# Fitting a nanobody to the helices and loop of a WXG100 protein

The site considered here mixes two kinds of chemistry: helices bearing greasy side chains, and a connecting loop where nonpolar residues sit among acidic ones. A binder has to cover the nonpolar surface without stranding charges away from water. The target is a WXG100 family type VII secretion target from Corynebacterium sp. 13CS0277, and the binder is a nanobody. All structures and binding effects described here are computed, and none is measured.

Target sequence: MKLDHSLQITSTTTELHRIAHEIGTQLWCDVKRLQHGRLPEDGDTLNELHAKWQEANAMLRDLGREARADGASVEDISDTIANAPIS

Starting nanobody: QVQLVESGGGLVQAGGSLRLSCAASGFTSRITLIAWYRQAPGKEREWVAAILLFFGIIKYADSVKGRFTISRDNAKNTVYLQMNSLKPEDTAVYYCYVNSSRHYWGQGTQVTVSA

Numbering runs sequentially along each chain, not by an antibody scheme. Every change is in the binder, and each step is compared with the current lead, initially the starting design.

## R30F/S100T

What does R30F in CDR1 do alongside S100T in CDR3? The pair scores about level with the lead and is not kept. Binder F30 still rests on target H50 but cannot make arginine's hydrogen bond to it. Binder T100 preserves the backbone-to-backbone hydrogen bond with target G43, and a few nearby packing contacts lapse at no evident cost.

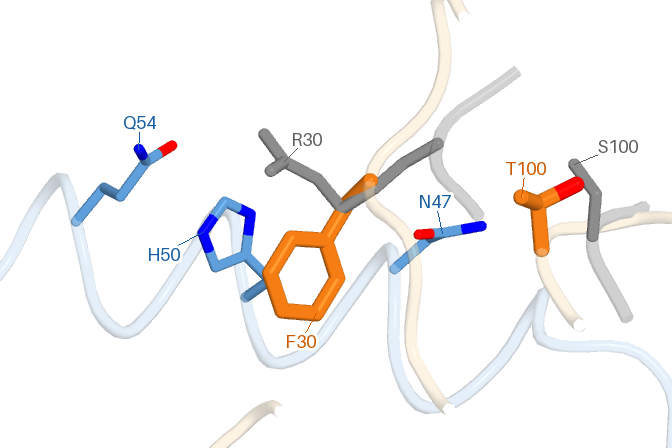
R30F/S100T near target N47, H50 and Q54, with old side chains gray, new ones orange and target residues blue. In every panel, a dashed line is a polar contact in that particular model; some don't hold up in repeat predictions, and the text doesn't count them.

## R30L/S100R

How does R30L/S100R fare? It brings a large predicted loss. Leucine cannot hydrogen-bond to target H50, but neither could phenylalanine, which casts suspicion on the long, charged R100 beside target G43. With no reliable pose, that remains a guess.

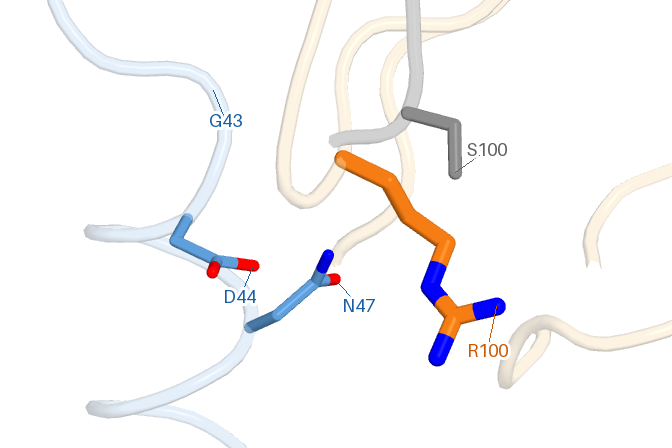
S100R beside target G43, D44 and N47.

## L33I/S100T

What about L33I in CDR1, joined by S100T? The calculation sees little difference, and the lead stays. Binder I33 keeps leucine's contact with target P40 and adds target D30, while binder N99 slips off P40. Threonine again preserves the backbone bond, so both conservative swaps appear tolerated.

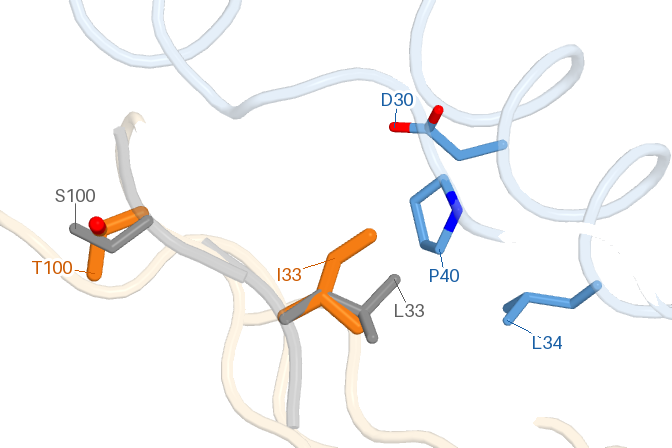
L33I/S100T with target D30, L34 and P40.

## L52F/Y97K

Where does L52F in CDR2 with Y97K in CDR3 land? It scores below the lead. In the lead, binder L52 lies against target L27 and V31, and binder Y97 against target L39 and P40. Lysine would bring a charge to that nonpolar stretch of loop, but the variant's pose is too uncertain to blame either change.

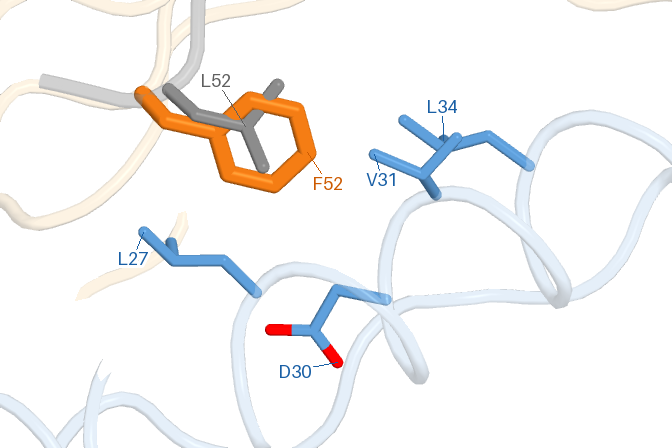
L52F among target L27, D30, V31 and L34.

## L52F/F55W

How does L52F/F55W, both in CDR2, compare? It is a predicted gain and becomes the current lead. Binder F52 retains target L27 and V31 and extends to D30 and L34. Binder W55 adds target A20 to the I23 and L27 that phenylalanine covered. The larger rings plausibly bury more greasy helix surface, though their shares cannot be separated.

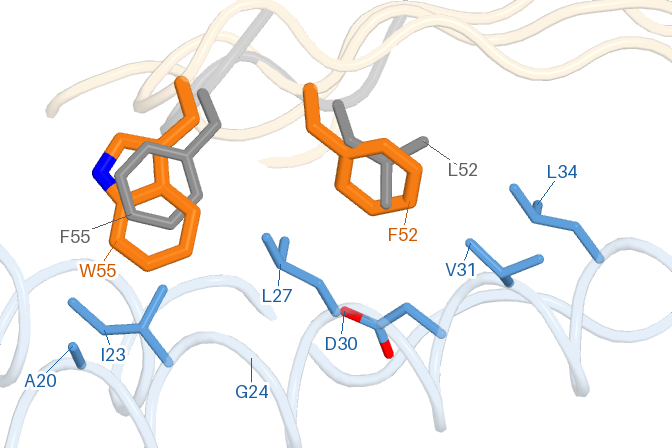
L52F/F55W along target A20, I23, L27, V31 and L34.

## F54I/I57W

What follows from F54I/I57W, also in CDR2? The calculation favors it, and both changes are carried forward. Binder I57 only grazed target L27, whereas W57 lies across L27, W28 and V31. Binder I54 gives up phenylalanine's contacts with target I23 and W53, keeps H50 and picks up L46. Broader nonpolar coverage may outweigh a lost hydrogen bond from binder Y37 to the backbone of target R38.

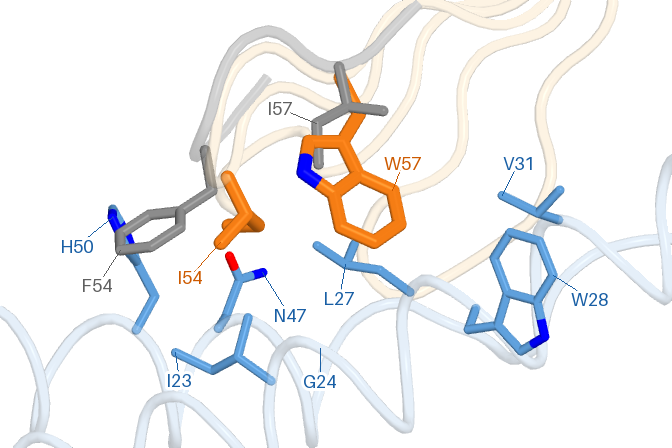
F54I/I57W with target I23, L27, W28, V31 and H50.

## F52K/W57Q

What happens with F52K/W57Q? This is expected to be a much weaker binder, and no dependable pose emerges. Both of the lead's rings cover target L27 and V31. A charged amine and a polar amide are probably poor substitutes, since they shed water there without finding partners.

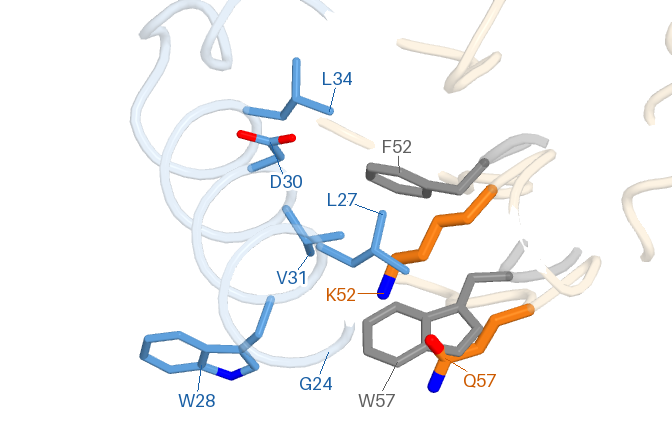
F52K/W57Q facing target L27, W28, V31 and L34.

## Y97G/S100D

How does CDR3 respond to Y97G/S100D? The result is a predicted loss. Binder G97 has no side chain to lay on target L39 and P40. Binder D100 loses the backbone bond to target G43 and only brushes P40 and the like-charged E41. Binder W55 also leaves target A20 and L27, and a new salt bridge from binder R30 to target D42 evidently does not compensate.

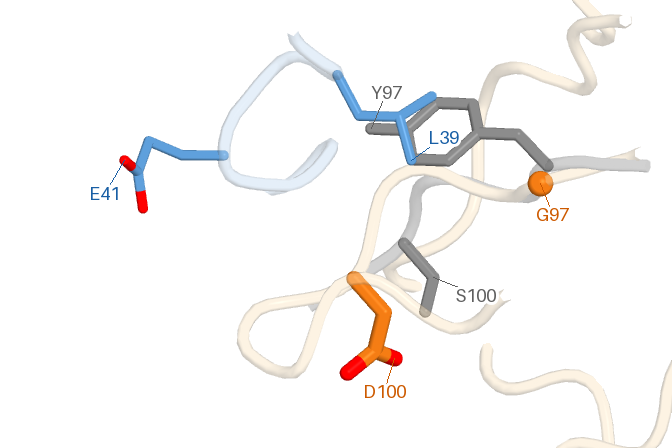
Y97G/S100D near target L39 and E41, with the old binder laid onto the new pose.

## F52I/I54F

What comes of F52I/I54F, which trades two side chains within CDR2? It scores far below the lead. Binder I52 holds only target L27, abandoning D30, V31 and L34. Binder F54 regains its original contacts with target I23 and W53 but leaves L46. The composition is unchanged, so where the ring sits seems to matter more than overall greasiness.

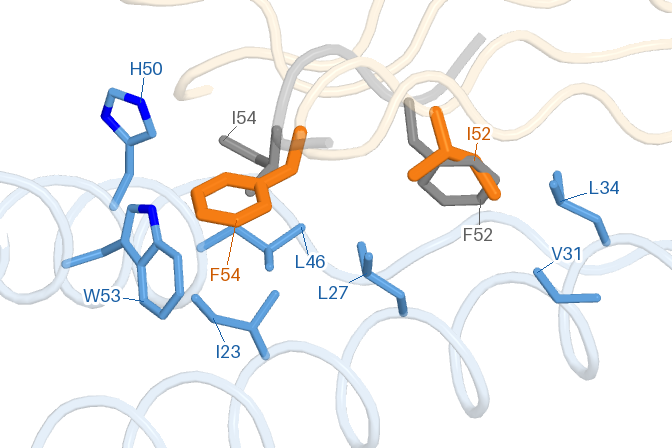
F52I/I54F with target I23, L27, V31, L34, L46, H50 and W53.

## F52R/Y97D

How is F52R/Y97D received? The calculation strongly disfavors it and yields no trustworthy pose. Charges replace the rings that covered target L27, V31 and L34 on the helix and L39 and P40 on the loop. Burying them is probably costly, even with target D30 nearby as a possible partner for arginine.

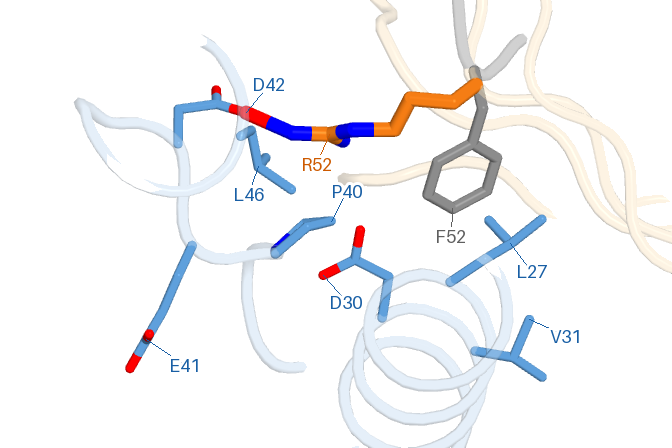
F52R among target L27, D30, V31, P40 and L46.

## I54V/N99I

What is the effect of I54V in CDR2 with N99I in CDR3? This is expected to be a stronger binder, and it takes over as the lead. The smaller binder V54 still touches target L46 and H50. Binder I99 keeps asparagine's packing on target P40 and D42 but gives up its hydrogen bond to the E41 backbone, while binder H103 shifts from target L39 to D42. A nonpolar side chain may suit the proline ring, though the contacts alone do not explain the gain.

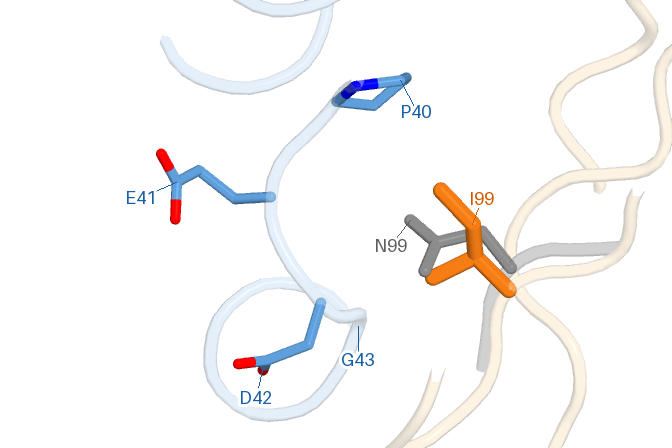
N99I against target P40, E41, D42 and G43.

## W55H/S101W

What do W55H in CDR2 and S101W in CDR3 produce? The predicted loss is large, and the pose is unreliable. Binder W55 spans target A20, I23, G24, L27 and W53 in the lead, probably too broad a patch for a small, polar histidine. Binder S101 only skimmed target D42 and D44, so the effect of tryptophan there is unclear.

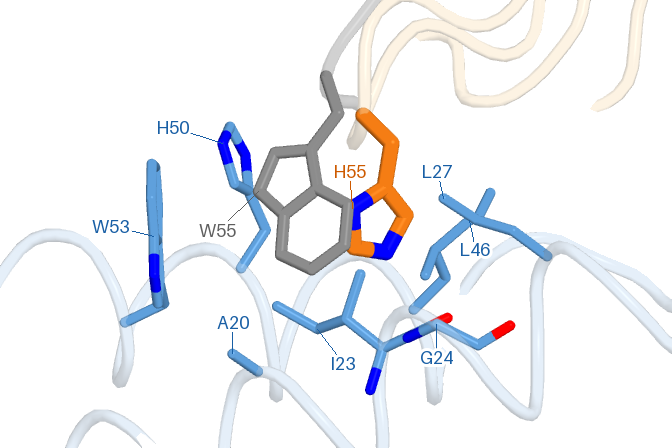
W55H near target A20, I23, L27 and W53, with the variant laid onto the earlier design's pose.

## F52L/S100P

How does F52L/S100P turn out? It falls far below the lead in the calculation, without a credible pose. In the starting design, leucine at binder position 52 did not reach target D30 or L34. Proline restricts the backbone and has no amide hydrogen, which could disturb binder position 100's bond with target G43.

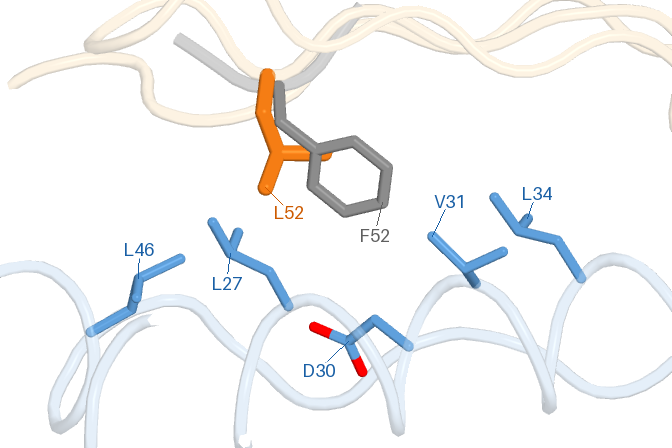
F52L beside target L27, D30, V31 and L34, with the variant laid onto the earlier design's pose.

## W55Q/Y97W

Where does W55Q/Y97W stand? It is heavily disfavored by the calculation, which finds no convincing pose. Glutamine offers a polar amide where tryptophan covered target I23 and L27. Binder W97 remains aromatic but may be too bulky against target L39 and P40, and either change could be responsible.

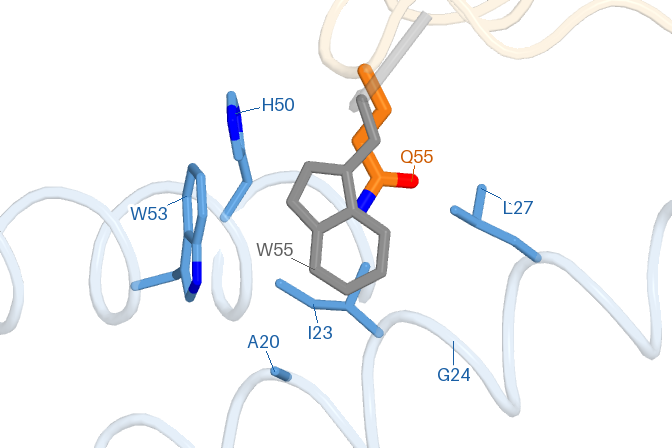
W55Q near target A20, I23, L27 and W53, with the variant laid onto the earlier design's pose.

## R30S/F52L

What results from R30S/F52L? A large loss is predicted, and the placement is uncertain. In the lead, binder R30 hydrogen-bonds to target N47 through its backbone, which serine could in principle also do. That points toward the missing ring at binder position 52, although F52L is not tested alone.

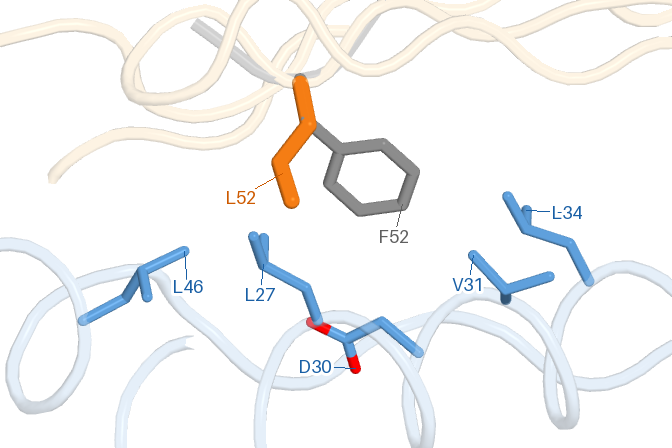
F52L with target L27, D30, V31, L34 and L46, with the variant laid onto the earlier design's pose.

## S100D/S101R

How does S100D/S101R in CDR3 perform? It scores below the lead. Binder D100 keeps the backbone bond to target G43, and binder R101 forms a salt bridge with target D44, which serine hardly touched. These contacts do not account for the loss, though aspartate may be repelled by the acidic loop.

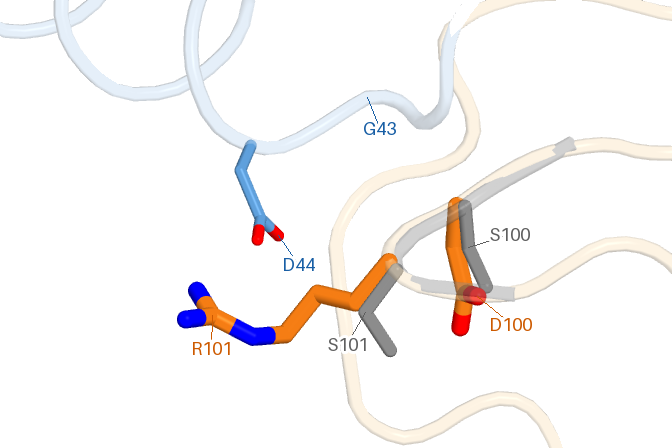
S100D/S101R beside target G43 and D44.

## W55I/Y97V

What does W55I/Y97V give? This is expected to be a far weaker binder, and it docks differently. Binder I55 merely grazes target A20 and H21, while binder V97 leaves target L39 and P40 and just brushes L34. Both replacements are nonpolar, so the size and flat shape of the rings may be what held the pose.

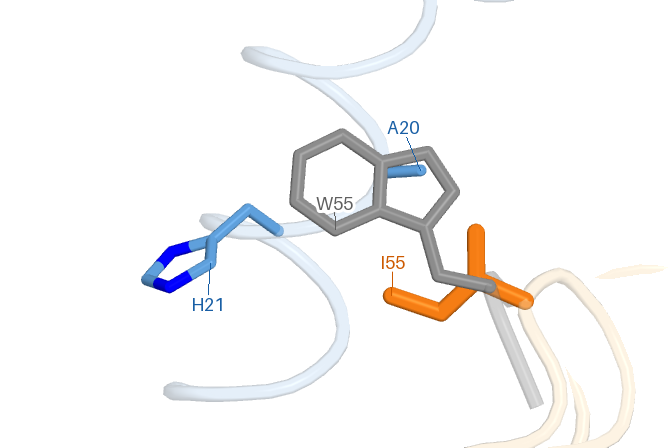
W55I near target A20 and H21, with the old binder laid onto the new pose.

## The resulting design

The best design overall comes from the I54V/N99I step and carries L52F/F54V/F55W/I57W/N99I relative to the start. It scores far above the starting nanobody, and its predicted interface is moderately confident.

Final nanobody: QVQLVESGGGLVQAGGSLRLSCAASGFTSRITLIAWYRQAPGKEREWVAAIFLVWGWIKYADSVKGRFTISRDNAKNTVYLQMNSLKPEDTAVYYCYVISSRHYWGQGTQVTVSA

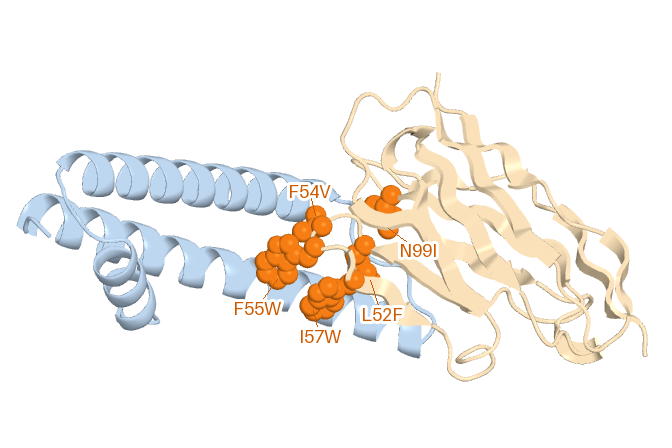
The final complex, with the target pale blue, the binder pale orange and side chains that differ from the start as orange spheres.

## What this target wants from a binder

The predictions favor large aromatic side chains in CDR2. Binder F52 covers target L27, V31 and L34, binder W55 spans the patch from target A20 to L27 along with W53, and binder W57 adds cover on target L27 and V31. At binder position 54, a smaller branched side chain appears to suit target L46 and H50. The binder framework contributes W47 against target L34 and Q35, and Y37 and W105 against L39.

At the target's loop, the predictions favor keeping binder Y97 on L39 and P40, with a nonpolar binder I99 on P40 and D42. Serine or threonine at binder position 100 preserves the backbone bond to target G43.

Avoid smaller, polar or charged replacements for the rings at binder positions 52, 55, 57 and 97, and avoid charge or proline at 100. Neither new salt bridge to the acidic loop came with a predicted gain. Because the changes all came in pairs, these preferences are inferences from combinations.